Interviewer: This site asks a binder to cover nonpolar patches on helices while accommodating the glutamines and acidic residues around them. The target is a YafO family toxin from a type II toxin-antitoxin system of Rhodoferax sp., and the binder is a nanobody.

The target sequence is: MKVHVTSQLSAQLLAVSQHAESVLVRKFTEWKSGPDDGHYWFSQNKRGDDCLLFHVHLIPNNEPAARREWDRLWRGPPVRPWRRRSDRYLLYADGKRHGYLLIALLEDPGAHDLWQPLNRKMLEDFVVVADNFDFNGSVP

The starting nanobody is: EVQLVESGGGQVETGGSLRLSCQASGSMSNPDLFAWFRQRPGKEREFVATIGPSGRPITYGSSVKGRFTISRDNAKSTVYLQMNSLKPEDTAVYYCYAVKGDRKSWGQGTQVTVSS

Computed backbone of the complex, before any changes:
């Protein structure tokens, strides 16, 4: 499984640590190698298979109450019908034979604002990145 | 040799505005990516914003979203950071960062001081 990272996300992760990118790639690979709801860092995927741009809720970083609920749901019975949710997103693309592309990390709070009409242009920009990766493997 | 030069730092009161500039030159002209980072006193370096080659995509750090605006002018090979509604916690050295192909470069930094 090949996992690529955009230059913009690589730059963002530099502020976290020199290892942050490799850790994120490893955790993403672990998640995609198992059940969709089987990883502590990632919730269940919100988009269908025909979506060019995927997002997934990440373990909360800046919201302690959200993190406590995330941990409670993770430890809970496997038959619970709801998913862990956060206001922290990883945007990515599934390029099939090209592998995966990690596009952007929207830190908490405020990742949900991506869906507001005033952010339509930003969303379209990420969709273009995902579309190009799907068609030709381009990693910006 | 220095290929990224920041300017526009200074002192401003809470609620004020500043505009930072960073010009890329030589082999770093019109990079694939510009970014701004900052280092607050006693803190680790922090991501502020990034911008792609055509002026998009743009991503902001959560602490500056809604207050800061990144933009670029490719005719001048320059990135800007418009900082509005400044707070004392925005006091930091601000660093320009750029990527072109395999090359990565940092500016020397410009001090921003926000007084109460």
């Amino acid at each position: 499984m090949k996992v690529h990272v955009t230059s913009q996300l690589s730059a963002q992760l530099l502020a976290v640590s020199q290892h942050a990118e490799s850790v994120l790639v490893r955790k993403f690979t672990e998640w995609k190698s198992g059940p969709d709801d089987g990883h502590y860092w990632f919730s269940q995927n919100k988009r269908g298979d025909d979506c060019l741009l995927f997002h997934v809720h990440l373990i909360p970083n800046n919201e302690p109450a959200a993190r406590r609920e995330w941990d409670r749901l993770w430890r809970g019975p496997p038959v619970r019908p709801w998913r862990r949710r956060s206001d922290r997103y990883l945007l990515y693309a599934d390029g099939k034979r090209h592998g995966y592309l990690l596009i952007a990390l929207l830190e908490d709070p405020g990742a949900h604002d991506l869906w507001q009409p005033l952010n339509r242009k930003m969303l379209e920009d990420f969709v273009v990145v995902a579309d190009n990766f799907d068609f030709n493997g381009s990693v910006p | 040799e220095v290929q990224l030069v920041e300017s526009g730092g200074g002192q401003v009161e809470t609620g004020g505005s500043l505009r930072l500039s960073c010009q890329a030159s030589g082999s770093m002209s019109n990079p694939d990516l510009f970014a701004w980072f900052r280092q607050r006193p006693g803190k680790e370096r922090e991501f502020v914003a990034t911008i792609g080659p055509s002026g998009r995509p743009i991503t902001y750090g959560s602490s500056v979203k809604g207050r800061f605006t990144i933009s670029r002018d490719n005719a001048k090979s320059t990135v800007y950071l418009q900082m509005n509604s400044l707070k004392p916690e925005d006091t930091a050295v601000y660093y320009c960062y750029a990527v072109k192909g395999d090359r990565k470069s940092w500016g020397q930094g410009t001090q921003v001081t926000v007084s109460s």

How do they meet?

Designer: Every structure and change in binding here is computed, not measured. Numbering runs sequentially along each chain, without an antibody scheme.

The binder's Leu33 in CDR1 rests against target Ser7 and Gln8. In CDR2, Thr50 also meets Gln8, Pro57 hydrogen-bonds to it through the backbone while touching target Asp125 and Phe126, and Arg56 forms a salt bridge with Asp125. The binder's Phe37, Phe47 and Tyr97 together cover target Ala11, Gln12, Leu14 and Ala15, while its Ser62 and Lys65 reach a target loop at Glu107 and Gly110.

Interviewer: Is G52D bad news for binding?

Designer: Yes, predicted binding is far worse. The binder's Gly52, in CDR2, only grazes target Gln8, and with aspartate no reliable pose emerges. There may be no room for a side chain, so the starting design remains the current lead.

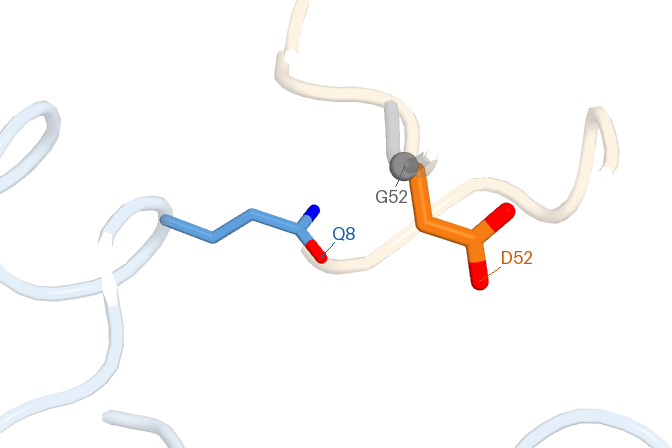
G52D overlaid on the earlier pose near target Gln8, with the old residue gray, the new side chain orange and target residues blue. The close-ups each come from a single predicted structure, whose polar contacts are dashed; only those that persist from model to model count as bonds in the text.

Interviewer: Suppose I'm ordering S29F+V99T. Does it bind better or worse than the current lead?

Designer: Better, by prediction, and both substitutions carry forward. Neither binder position, 29 in CDR1 or 99 in CDR3, touches the target steadily before or after. The contacts don't explain the gain, and neither substitution can be credited alone.

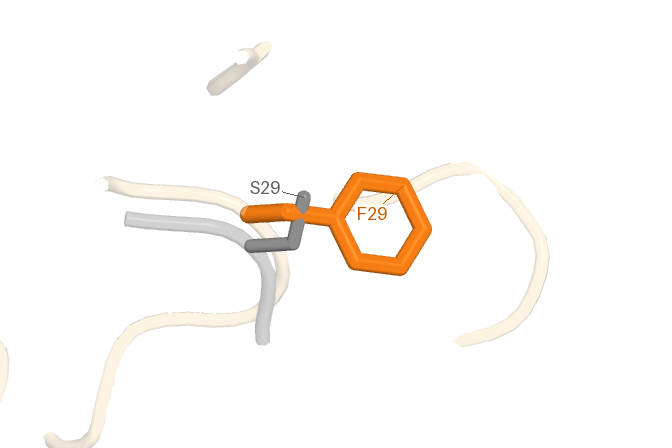
S29F, with no target residue near enough to draw.

Interviewer: Would T50Y be expected to raise or lower binding?

Designer: Lower it sharply. The binder's small Thr50 sits against target Gln8, whereas the tyrosine variant cannot be placed with confidence. The ring plausibly crowds that spot.

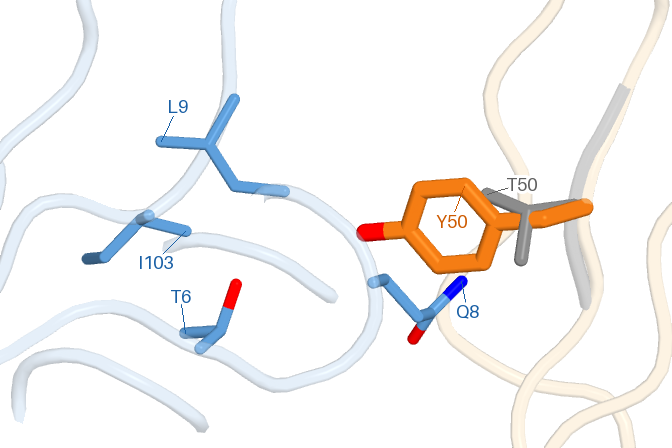
T50Y overlaid on the earlier pose, with target Thr6, Gln8, Leu9 and Ile103.

Interviewer: Is it correct that P57H outperforms the current lead?

Designer: No, it is predicted to fall far short. The binder's Pro57 links target Gln8 on one helix with Asp125 and Phe126 on another, and histidine leaves the pose uncertain. Proline's compact ring restricts the backbone, which may shape CDR2 to meet both helices.

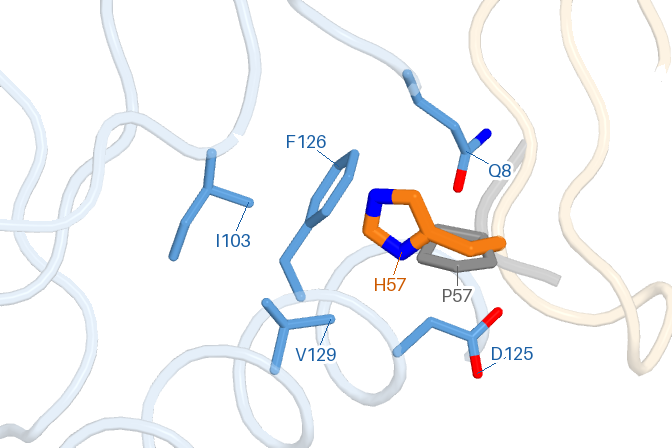
P57H overlaid on the earlier pose, with target Gln8, Ile103, Asp125, Phe126 and Val129.

Interviewer: Does L33M+G52W spell trouble for binding?

Designer: Yes, computed binding drops steeply, with no dependable pose. In the current lead, Leu33 touches target Ser7, Gln8 and Ala11, and Gly52 skims Gln8. Tryptophan may overfill position 52, as suspected for aspartate, but the more flexible methionine could contribute too.

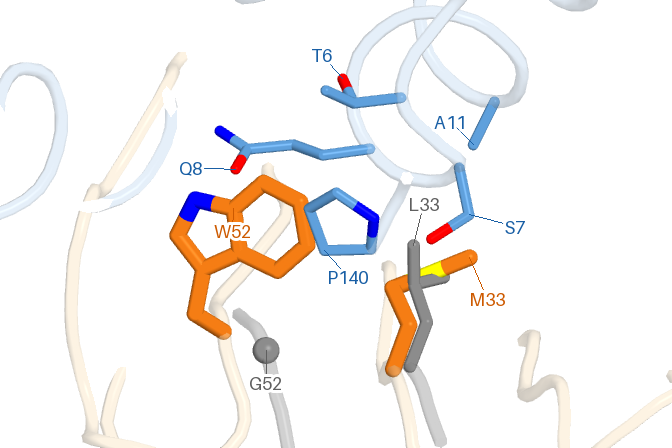
L33M+G52W, with target Thr6, Ser7, Gln8, Ala11 and Pro140.

Interviewer: If I order I58A+Y97N, do I get better or worse binding?

Designer: Much worse, the prediction says, and the pose is unresolved. The binder's Ile58 in CDR2 only brushes target Gln8, Met122 and Phe126, while its Tyr97 in CDR3 lies against Ala11 and Leu14. Both substitutions remove nonpolar surface, and this trial cannot separate their effects.

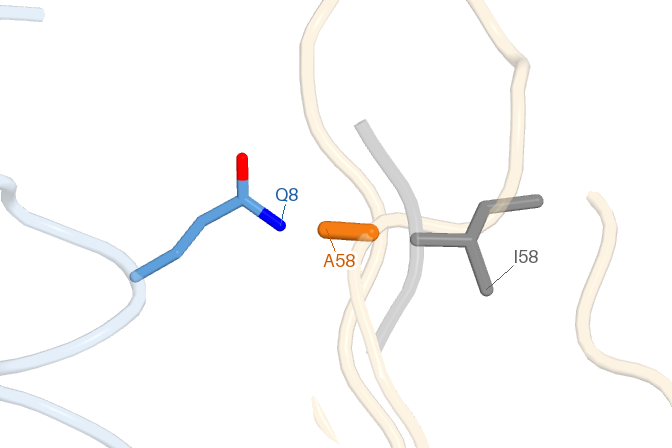
I58A overlaid on the earlier pose, with target Gln8.

Interviewer: Should L33W+R56N raise or lower binding?

Designer: Lower it greatly, and the modelled binder adopts a different pose. Its residue 33 leaves target Ser7, Gln8 and Ala11 for Gly76, Pro77 and Pro78. Its Arg56 pairs with target Asp125, though near the like-charged Lys121, whereas Asn56 has no steady partner. Tryptophan may be too large for the original site, but its effect is not isolated.

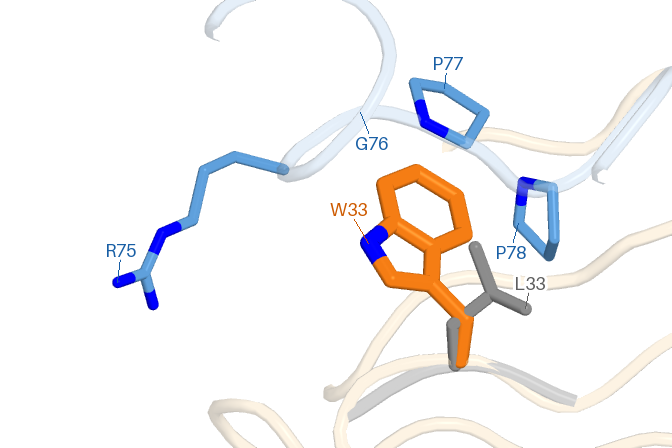
L33W with the old binder overlaid on the new pose, beside target Arg75, Gly76, Pro77 and Pro78.

Interviewer: Does G52D outperform the current lead when added on top of S29F+V99T?

Designer: No, it again underperforms badly in the prediction. Glycine's light touch on target Gln8 gives way to an uncertain pose. The same result in both backgrounds suggests a local problem of space or backbone shape.

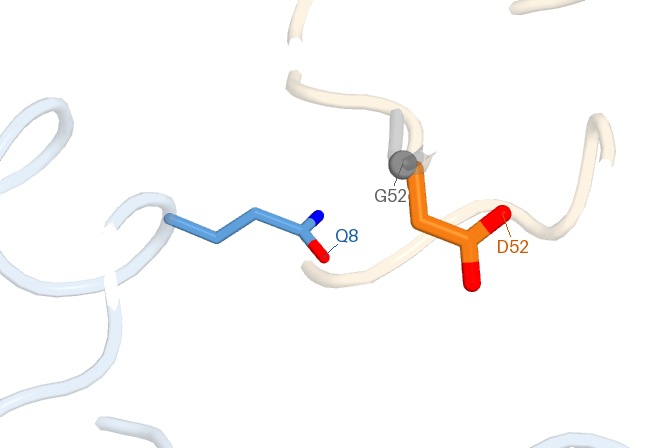
G52D overlaid on the earlier pose, with target Gln8.

Interviewer: Is T50N bad news?

Designer: Yes, a large loss is predicted, and no convincing pose replaces the one with binder Thr50 against target Gln8. Asparagine is far smaller than tyrosine, so bulk alone seems an incomplete explanation. Threonine's branched shape and methyl group may be what fits.

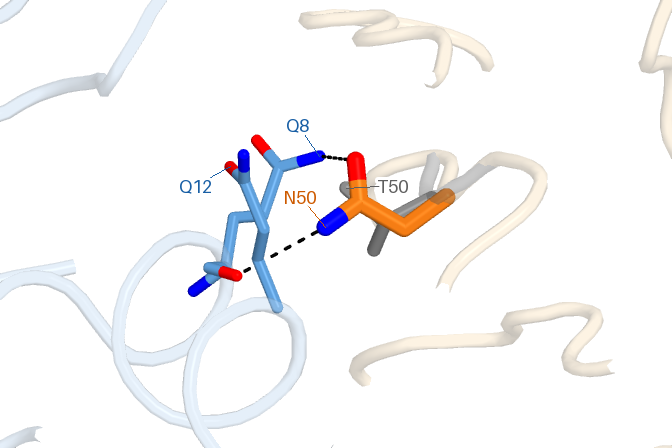
T50N, with target Gln8 and Gln12.

Interviewer: I'm considering Y97N alone. Better or worse?

Designer: Far worse in predicted binding, with no settled pose, so this substitution is damaging even without I58A. The binder's Tyr97 offers a broad ring to the nonpolar target residues Ala11 and Leu14. A short, polar amide probably cannot cover them.

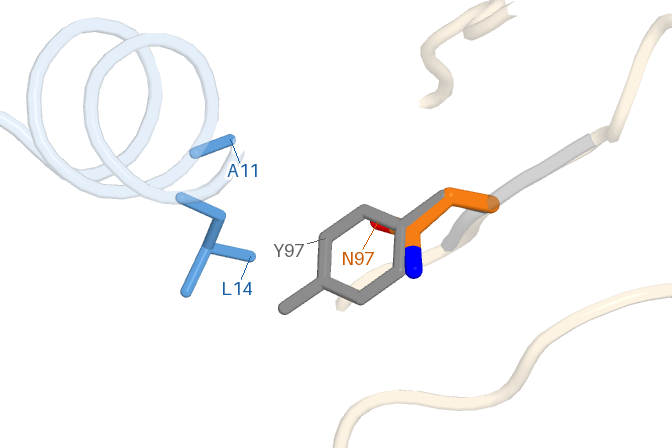
Y97N overlaid on the earlier pose, with target Ala11 and Leu14.

Interviewer: Which way would L33S+I58N be expected to move binding?

Designer: Down, by a lot, and the binder's placement becomes unclear. Its Leu33 contacts target Ser7, Gln8 and Ala11, and its Ile58 just reaches Gln8, Met122 and Phe126. Polar replacements cost more to withdraw from water, which may matter at either position.

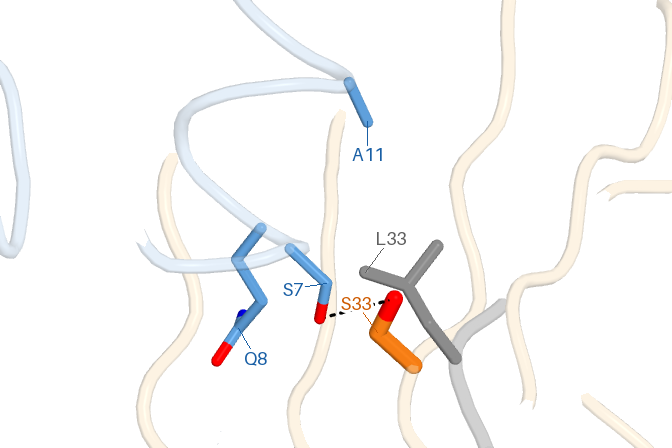
L33S, with target Ser7, Gln8 and Ala11.

Interviewer: Is it fair to say L33T+T50H beats the current lead?

Designer: No, it is computed to do far worse and has no trustworthy pose. The binder's Leu33 and Thr50 both lean on target Gln8. Shrinking one while enlarging the other may spoil the fit around that glutamine, though either could be responsible.

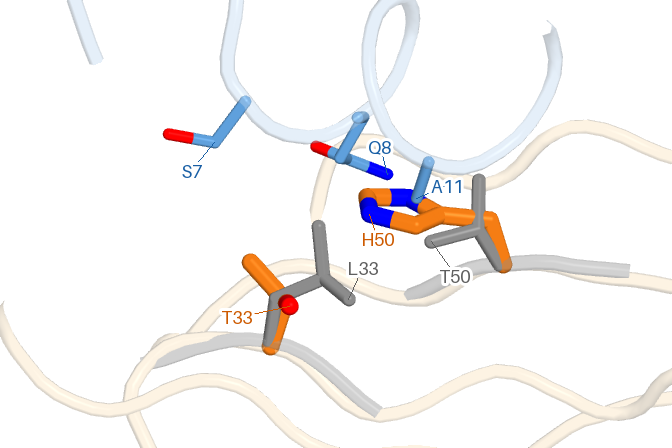
L33T+T50H overlaid on the earlier pose, with target Ser7, Gln8 and Ala11.

Interviewer: Does T50D+T59W hurt binding?

Designer: Yes, severely, according to the prediction, and the pose is again in doubt. The binder's Thr50, against target Gln8, becomes charged. Its Thr59 in CDR2, which lightly touches target Gln12, Leu105 and Phe126, becomes bulky. Buried charge or crowding could each account for the loss.

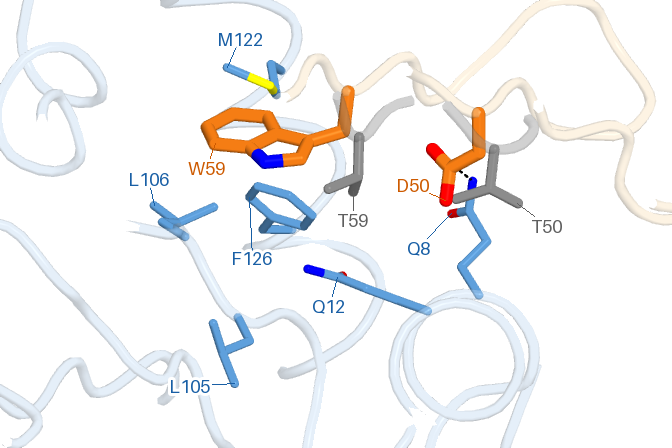
T50D+T59W, with target Gln8, Gln12, Leu105, Leu106, Met122 and Phe126.

Interviewer: Would ordering M28I+R103I get me a better or worse binder?

Designer: A better one, as modelled, and it becomes the current lead. Binder positions 28 in CDR1 and 103 in CDR3 make no lasting target contact in either version. Isoleucine might alter loop shape, or losing a positive charge might help, but the contacts offer no explanation.

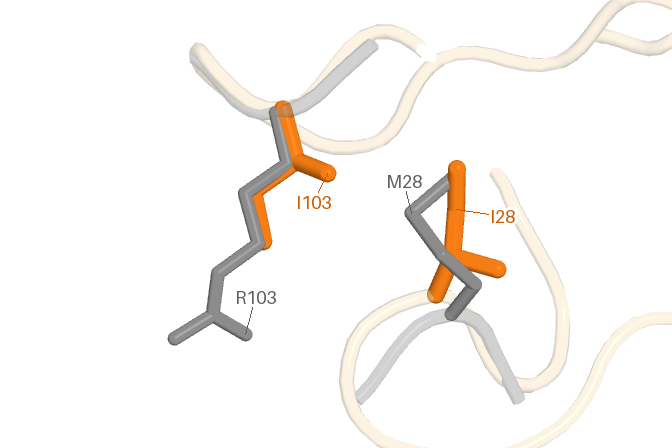
M28I+R103I, with no target residue near enough to draw.

Interviewer: Is I51R likely to raise or lower binding?

Designer: A steep fall is expected. The binder's Ile51 in CDR2 hardly meets target Gln8, yet the arginine variant has no reliable pose. This residue usually faces a nanobody's core, so a charge there may disturb the loop's support.

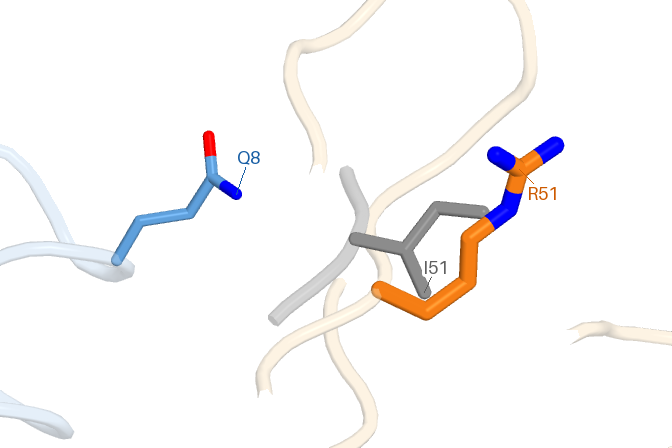
I51R, with target Gln8.

Interviewer: Is it correct that L33I outperforms the current lead?

Designer: Correct, predicted binding improves, and the substitution is kept. The binder's Ile33 touches target Ser7 and Gln8, as leucine does just before this change. The differences lie elsewhere: binder Pro57 gains packing against target Gln8 and Val129 and leaves Asp125, while binder Arg56 loses its salt bridge to Asp125. Moving the branch point while keeping size and nonpolar character may let CDR2 settle more snugly.

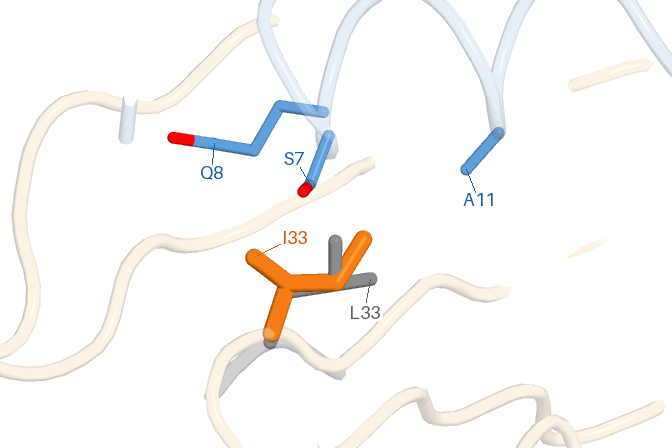
L33I, with target Ser7, Gln8 and Ala11.

Interviewer: Is P57V bad news for binding?

Designer: Yes, it is predicted to be far worse. The binder's Val57 keeps the backbone hydrogen bond to target Gln8 and the contact with Phe126, but trades packing on Gln8 and Val129 for Asp125. Binder Thr50 and Ser54 gain hydrogen bonds to target Gln8 and Asp125 respectively, and the Arg56 salt bridge returns.

Meanwhile, binder Ser62 loses its contact with target Glu107 and its hydrogen bond to the Asp108 backbone, and binder Lys65 loses a salt bridge with target Asp113. The new polar bonds apparently cannot make up for these losses. As with histidine, losing proline's constraint may change how the binder sits.

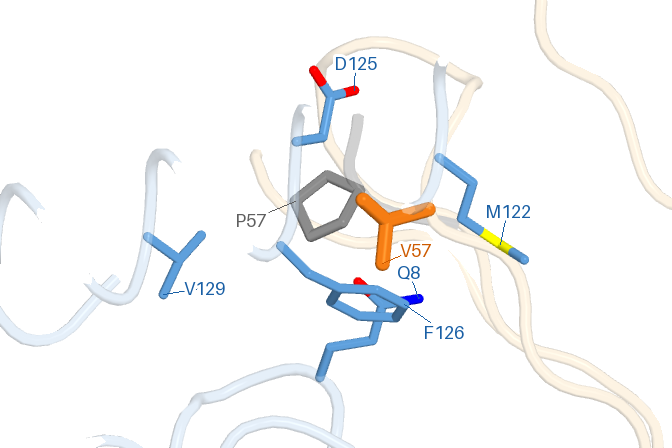
P57V, with target Gln8, Met122, Asp125, Phe126 and Val129.

Interviewer: Which design comes out best overall?

Designer: The one carrying M28I+S29F+L33I+V99T+R103I. It is predicted to bind far better than the start, and its interface is modelled with confidence.

Its sequence is: EVQLVESGGGQVETGGSLRLSCQASGSIFNPDIFAWFRQRPGKEREFVATIGPSGRPITYGSSVKGRFTISRDNAKSTVYLQMNSLKPEDTAVYYCYATKGDIKSWGQGTQVTVSS

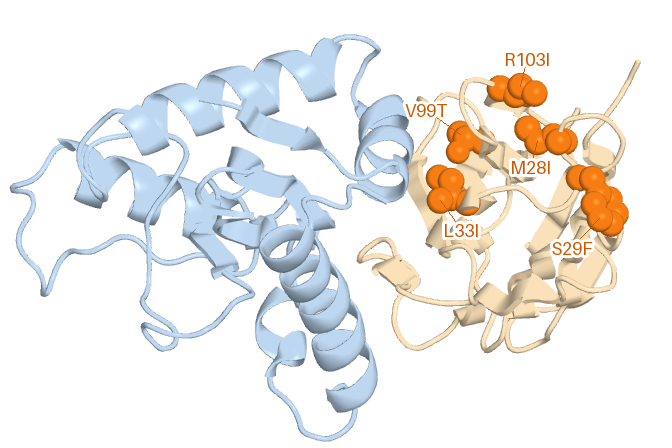
The whole final complex, with the target pale blue, the binder pale orange and side chains that differ from the start as orange spheres.

Interviewer: What does this target want from a binder?

Designer: The predictions favor a close fit around target Gln8, made by a nonpolar isoleucine at binder position 33, a compact threonine at 50 and glycine at 52. They favor proline at 57, bonding to Gln8 through its backbone and reaching target Phe126 and Val129, and tyrosine at 97 to cover target Ala11 and Leu14.

The binder's framework adds contacts that no substitution tests: Phe37 on target Ala15, Phe47 on Gln12, Ser62 on Glu107 and Asp108, and Lys65 on Gly110 and Asp113. Away from the interface, S29F+V99T and M28I+R103I are favored as pairs, for reasons that remain unclear.

The predictions argue against bulk or charge at binder position 52, arginine at 51, a small polar residue at 97, and the tested replacements for Thr50 and Pro57. Tryptophan, methionine and small polar residues at 33 are suspect, though they appear only alongside other substitutions. A salt bridge to target Asp125 seems dispensable, and worth less than preserving the fit around Gln8 and the hold on the target's acidic loop.